Interviewer: The target is a STAS/SEC14 domain-containing protein from Polyangium.

Target sequence: MNRGPARYKHLSIMSPDSPPTVLRFGDHCVRFVAPDVAIAEFRNFTNTEDVVALTDVLRAAKKREGQLFTLVDLSGVTTVPQRVRMTGARIVPDYDALAFVGAGFGLRVITEMVMRATKALSPKLSFPYAFFDDHAAALAWLQTHRRAREATAEATGLR

Starting minibinder: MKKGLTKEERAEEIVKLFRKAFSWFPEDKLDEDEKDLKKILKKFSDIEANEDSLEDFNRLIKGD

Modelled complex:
Amino acid sequence: MNRGPARYKHLSIMSPDSPPTVLRFGDHCVRFVAPDVAIAEFRNFTNTEDVVALTDVLRAAKKREGQLFTLVDLSGVTTVPQRVRMTGARIVPDYDALAFVGAGFGLRVITEMVMRATKALSPKLSFPYAFFDDHAAALAWLQTHRRAREATAEATGLR
Amino acid sequence: MKKGLTKEERAEEIVKLFRKAFSWFPEDKLDEDEKDLKKILKKFSDIEANEDSLEDFNRLIKGD
Repeated sequence: MNRGPARYKHLSIMSPDSPPTVLRFGDHCVRFVAPDVAIAEFRNFTNTEDVVALTDVLRAAKKREGQLFTLVDLSGVTTVPQRVRMTGARIVPDYDALAFVGAGFGLRVITEMVMRATKALSPKLSFPYAFFDDHAAALAWLQTHRRAREATAEATGLR
Repeated sequence: MKKGLTKEERAEEIVKLFRKAFSWFPEDKLDEDEKDLKKILKKFSDIEANEDSLEDFNRLIKGD
């Protein structure tokens, strides 16, 4: 009755606590360019578990930092299986802004529809998102939103 | 019987692929999203919604 958590906890203690900012989940990866700014790169969708695990990292960052801005690089995506589309729509984190990079027309259509499915399944989610050709444009756009949130927080001061 | 699709025919084909790609979604929500998709496609009409785009979309979901 009281065994499971202790074992996992012991293994976690032995796990790396190292400085690298790149975390890999199958062929996908995520790195943080600031505590609240992530870049996720998706490649080969062979299962949903890797997507869930990556998303859990983003969700943890949002909880830890109170805000989360993310660039999702889709330039390496060739297929999006139904199980990934379904899971993706159900597990979207509560971003403060989300930028997509490298999506061709077909993938942009699919991504727009996943975002609409997300809204229908989780109406509380209402963050801005946009599509860009490159990382620099996407990061600049994310920083605009990040600065706007900081300006609003300072203007209201007490919250 | 030959082939260049009109802009409206391309939009209808993409709507069909959308329904296939999201067949698991509740149908009443799917109908609303389909209407919005047609509006989006009309905005992107001439260059981005061409026959290469239809083939690319179909390829992305063929793993179903």

All structures and binding outcomes here are computed predictions, not measurements.

How does A21→G + D33→L in the binder fare?

Designer: The pair is predicted to strengthen binding and becomes the current lead. The starting design has no reliable placement on the target. Now G21, in helix 1, makes a backbone hydrogen bond to target R85, while L33, in helix 2, rests against target M113, R116 and A117. Leucine plausibly suits that largely nonpolar patch better than a charged aspartate, but neither mutation can be credited alone.

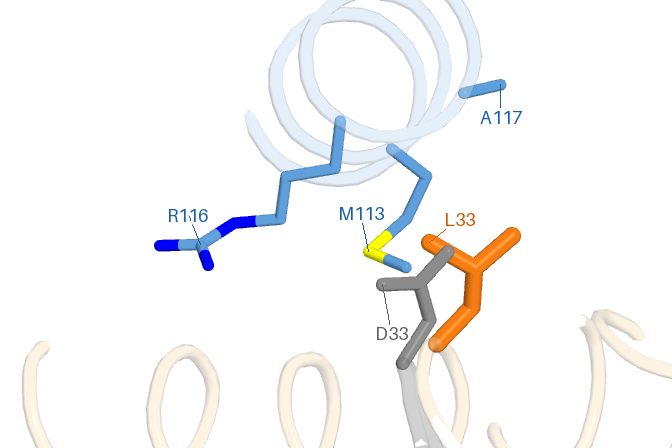
D33→L beside target M113, R116 and A117, with the old side chain gray, the new one orange and target residues blue. Each close-up shows one of several predicted models, with close polar atoms joined by dashes; the discussion ignores those that don't recur across predictions.

Interviewer: What about R59→P + L60→P?

Designer: It falls far behind in the prediction and is dropped. In the lead's helix 3, R59 grazes target T78 and T79, while L60 contacts target T78, G106, L107 and I110 and shares a backbone hydrogen bond with V80. The variant has no dependable pose. Proline lacks an amide hydrogen and constrains the backbone, so two probably distort this segment.

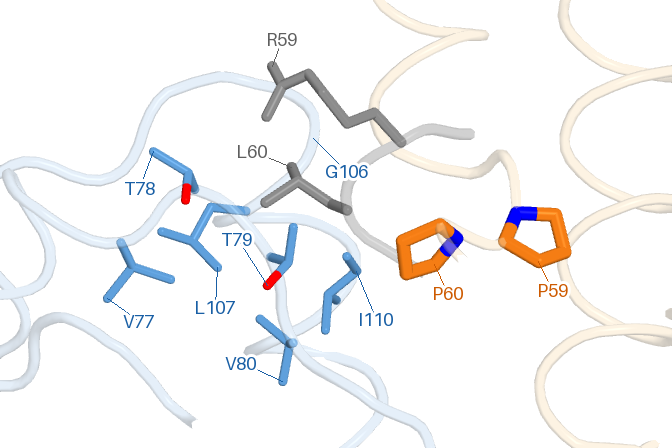
R59→P + L60→P laid onto the earlier pose, near target T78, T79, V80 and G106.

Interviewer: And I47→Y?

Designer: Predicted binding is essentially unchanged, so I47 stays. Neither side chain makes lasting contact with the target from this helix 2 position.

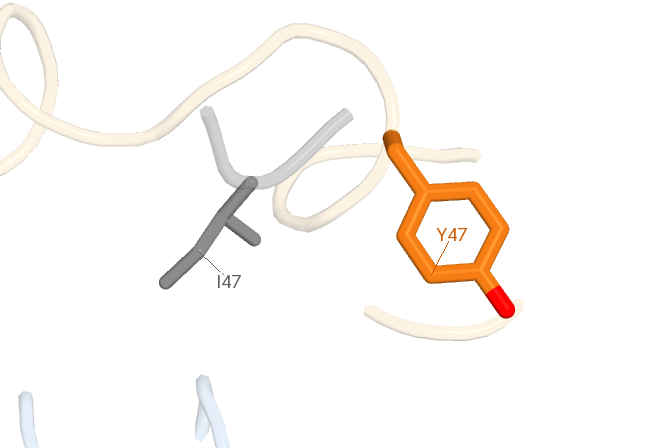
I47→Y, with the old binder laid onto the new pose and no target residue close enough to draw.

Interviewer: What does L41→F do?

Designer: It underperforms in silico. L41, in helix 2, leans on target F105, whereas the variant cannot be placed with confidence. The larger ring may crowd that spot.

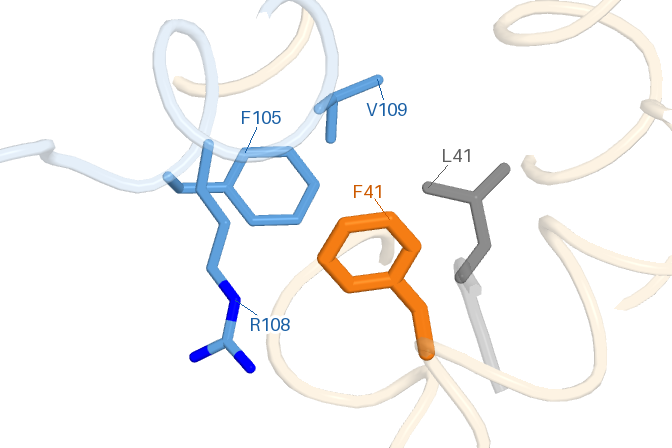
L41→F near target F105, R108 and V109.

Interviewer: How about G21→Q + F25→Y?

Designer: Together they are computed to be unfavorable. The lead's G21 bonds to target R85, and its loop residue F25 lies against target A117, A120 and L121; the variant's pose is uncertain. Added bulk at 21 or a hydroxyl in that nonpolar patch could be responsible.

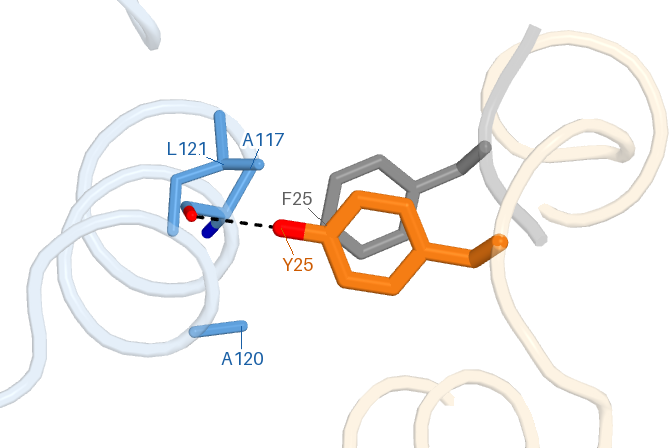
F25→Y beside target A117, A120 and L121.

Interviewer: What happens with R59→L?

Designer: It comes out about level, and the lead stands. Leucine skims target T78 and T79 much as arginine does. Binder F44 loses its contact with target V109, at no evident net cost.

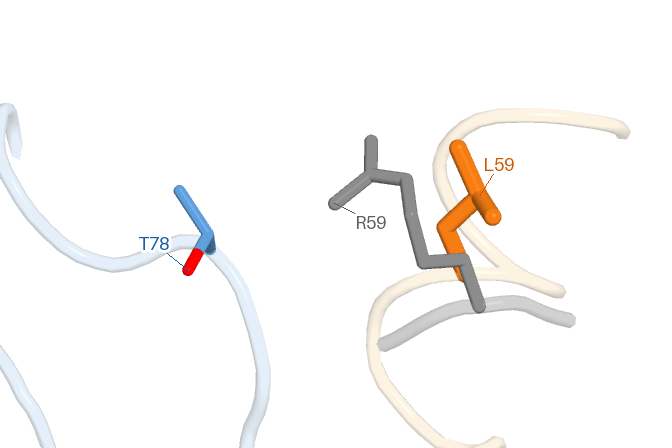
R59→L next to target T78.

Interviewer: And I40→A?

Designer: That is predicted to weaken binding. I40, in helix 2, sits against target R116, and with alanine no clear pose emerges. A methyl group is probably too short to reach the arginine's hydrocarbon stem.

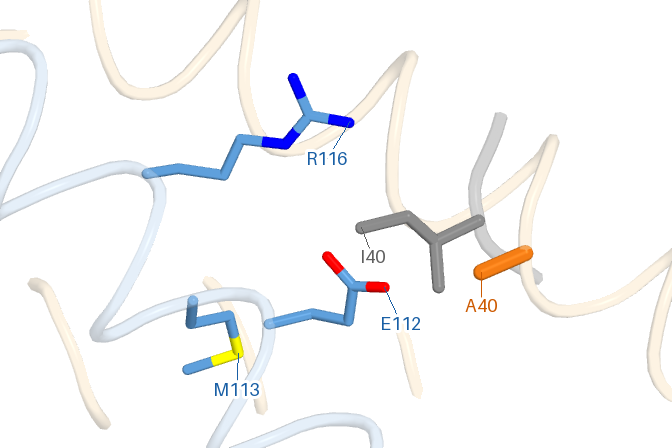
I40→A near target E112, M113 and R116.

Interviewer: Where does F22→M + F25→G land?

Designer: Behind the current lead in the prediction. F22, in helix 1, covers target R85, M113 and V114, and F25 covers target A117, A120 and L121. Without the two rings, the placement is unreliable. Lost nonpolar packing is a likely cause, though this round cannot apportion it.

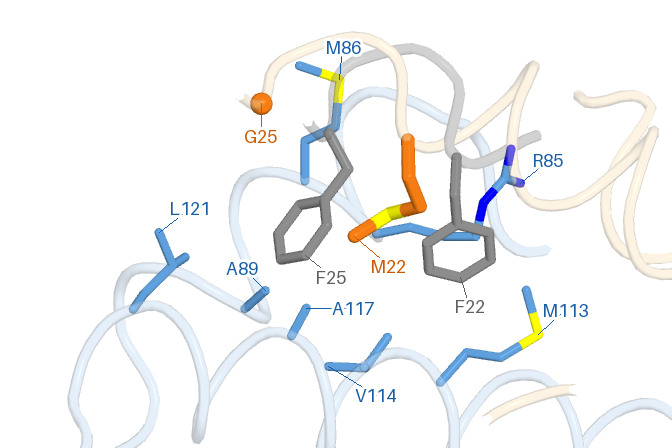
F22→M + F25→G among target R85, M113, V114, A117 and L121.

Interviewer: What about L37→F?

Designer: It is computed to be unfavorable. L37, in helix 2, meets target M113, but the phenylalanine variant finds no settled pose. There may be too little room for a ring.

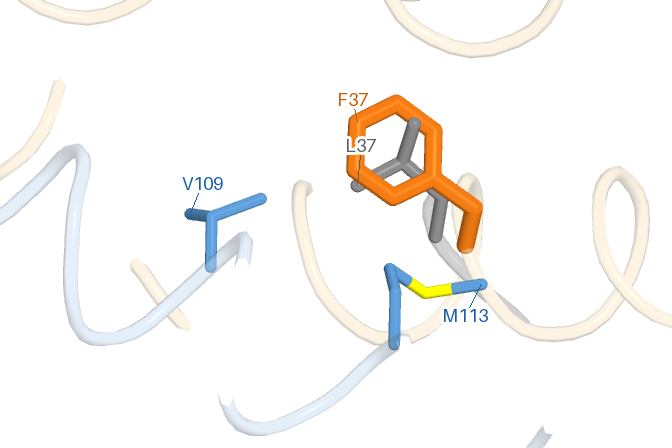
L37→F beside target V109 and M113.

Interviewer: How does F22→V do?

Designer: It underperforms in silico. The lead's fit against target R85, M113 and V114 gives way to an uncertain placement. Short, branched valine probably cannot span the surface that phenylalanine covers.

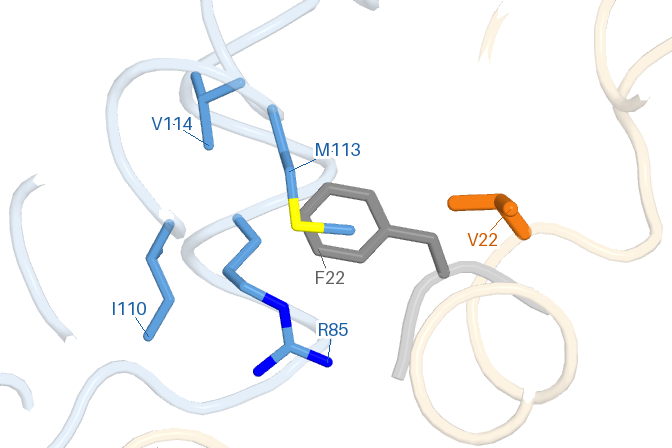
F22→V near target R85, I110, M113 and V114.

Interviewer: And F22→L?

Designer: This too is predicted to weaken binding, again without a trustworthy pose, so F22 stays. Leucine is longer than valine and still nonpolar, which suggests that the site favors the ring's size or flat shape beyond hydrophobicity alone.

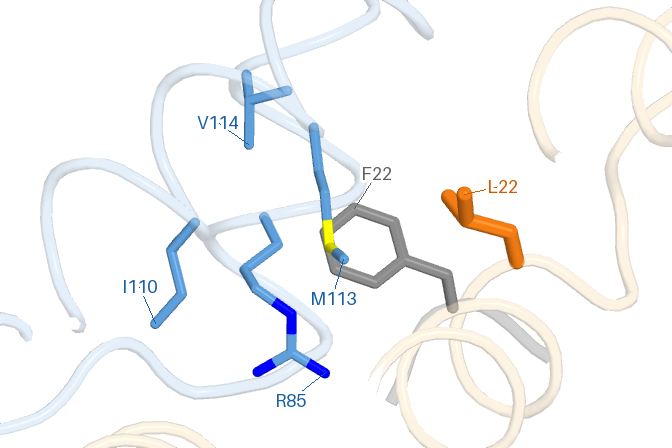
F22→L near target R85, I110, M113 and V114.

Interviewer: What comes of F57→H?

Designer: It comes out behind in the prediction. F57, in helix 3, lies over target G106, V109 and I110, while histidine leaves the pose in doubt. A smaller, polar ring presumably matches this nonpolar surface less well.

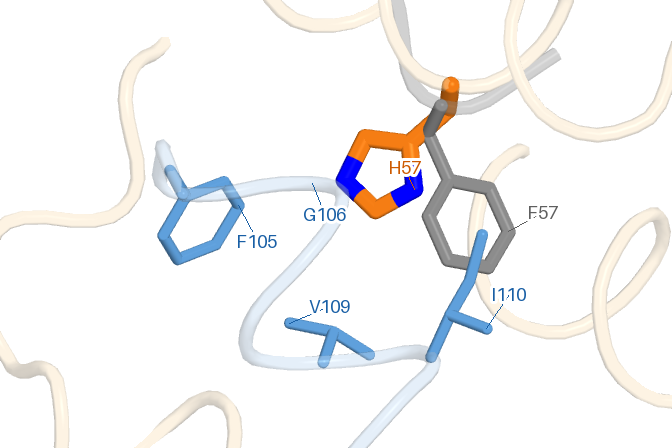
F57→H beside target F105, G106, V109 and I110.

Interviewer: How about L60→A?

Designer: It is predicted to strengthen binding greatly and joins the current lead. Alanine gives up leucine's contacts with target T78, L107 and I110, but keeps G106 and the backbone bond to V80. Meanwhile, binder D56 gains a hydrogen bond to the backbone of target G106, and binder R59 settles against target T78 and forms a backbone hydrogen bond to T79. The smaller side chain may let helix 3 seat more closely, without the backbone strain expected from proline.

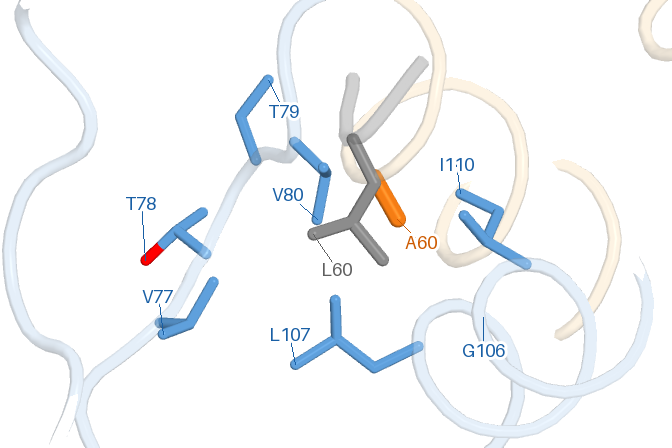
L60→A among target T78, T79, V80, G106, L107 and I110.

Interviewer: What does R59→Y do?

Designer: The prediction hardly moves, so R59 remains. Tyrosine keeps both the contact with target T78 and the backbone bond to T79. Along with the leucine result, this suggests that the backbone matters more here than the side chain.

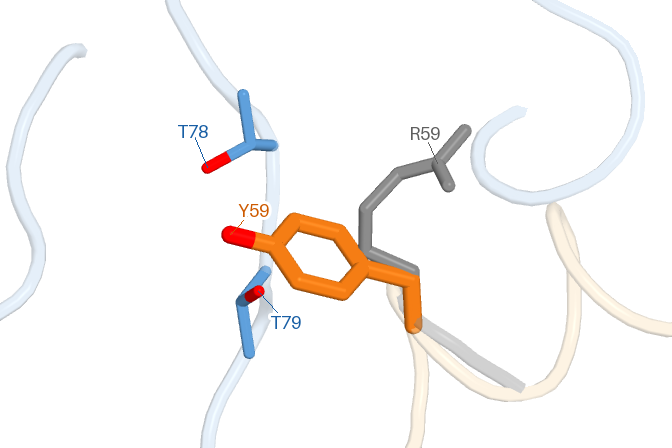
R59→Y beside target T78 and T79.

Interviewer: And I61→S?

Designer: It is computed to be strongly unfavorable. In helix 3, serine retains the backbone hydrogen bond to target R85 but loses isoleucine's packing against R85 and I110. Binder D64 gains a salt bridge to target R85, which apparently cannot make up for the lost nonpolar contact.

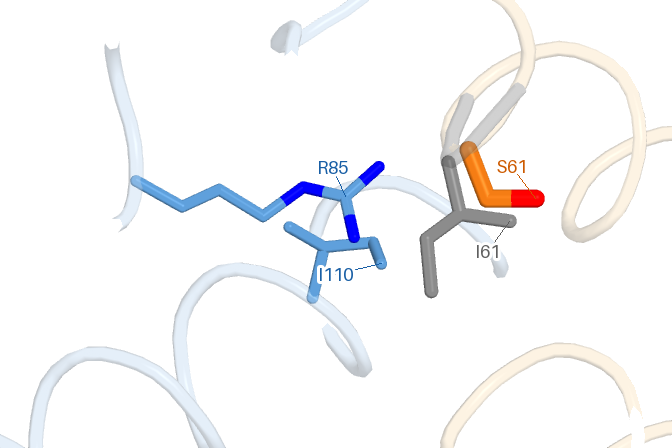
I61→S next to target R85 and I110.

Interviewer: What happens with E48→L?

Designer: It outperforms the current lead in silico and is carried forward. Either residue at this helix 2 position only brushes target F105, so direct contact does not explain the gain. Neighboring binder I47 now rests on that ring, however, so removing the charge or subtly shifting the helix may help indirectly.

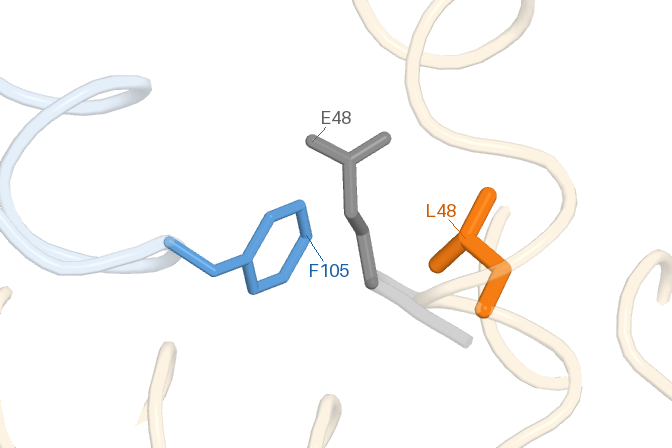
E48→L near target F105, with the old binder laid onto the new pose.

Interviewer: How does L37→I fare?

Designer: It comes out far behind in the prediction. Isoleucine still touches target M113 and adds V109, but binder L33 loses its own contact with M113. Branching next to the backbone may disturb the helix or its packing. Since phenylalanine also trails, the position seems to favor leucine's particular shape.

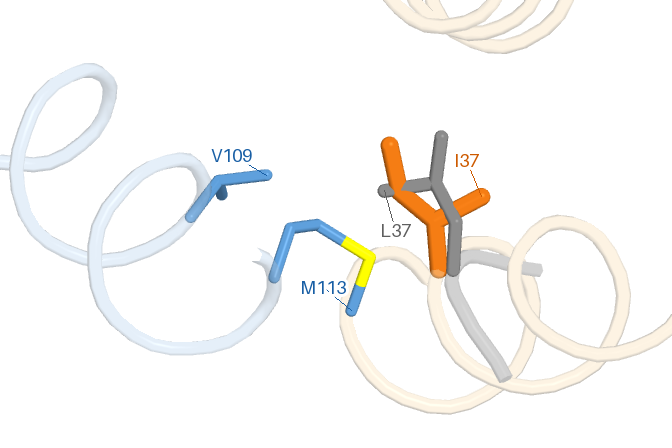
L37→I beside target V109 and M113.

Interviewer: And W24→D?

Designer: It is predicted to weaken binding and is not kept. W24, in the binder's loop, lies against target Q82 and M86. Aspartate hydrogen-bonds to Q82 and still meets M86, while binder F25 gains target M86 and loses A120. The new bond probably does not replace tryptophan's broad surface.

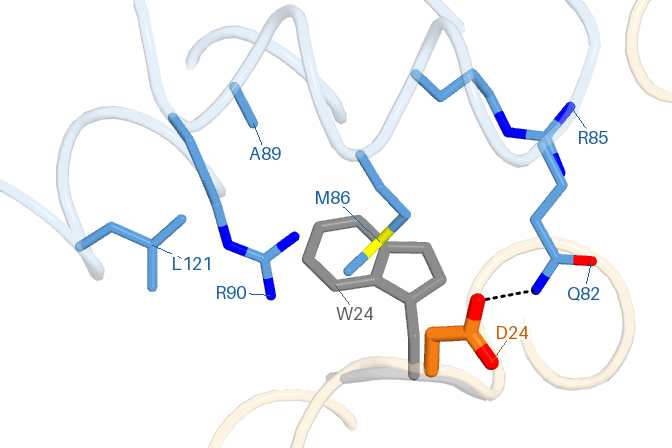
W24→D among target Q82, R85, M86, A89, R90 and L121.

Interviewer: Which design ranks highest overall?

Designer: The one carrying A21→G + D33→L + E48→L + L60→A. It comes out far ahead of the start in the prediction, with a confidently modelled interface.

Its sequence: MKKGLTKEERAEEIVKLFRKGFSWFPEDKLDELEKDLKKILKKFSDILANEDSLEDFNRAIKGD

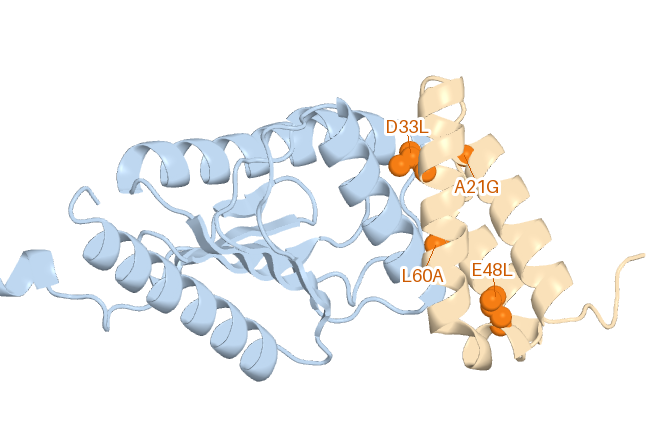
The whole final complex, with the target pale blue, the binder pale orange and side chains that differ from the start as orange spheres.

Interviewer: What does this target want from a binder?

Designer: The predictions favor closely fitted nonpolar side chains along the target's helical stretch from F105 to L121. On the binder, that means phenylalanine at 22 and 57, leucine at 37 and 41, and isoleucine at 40 and 61, with W24 covering target Q82 and M86 nearby. G21, F25 and L33 belong to the favored interface too, although their evidence comes from paired mutations.

They also favor a small alanine at binder position 60, and leucine over glutamate at 48. Modelled hydrogen bonds involving the backbone tie the binder to target T79, V80, R85 and G106, and binder D36 forms a salt bridge with target R116. Binder position 59 tolerates leucine or tyrosine, and 47 accepts tyrosine, at least alongside E48.

The predictions argue against a proline pair in helix 3, against smaller or polar replacements for the nonpolar anchors, and against phenylalanine at 37 or 41. At 37, even leucine's isomer isoleucine carries a large computed cost.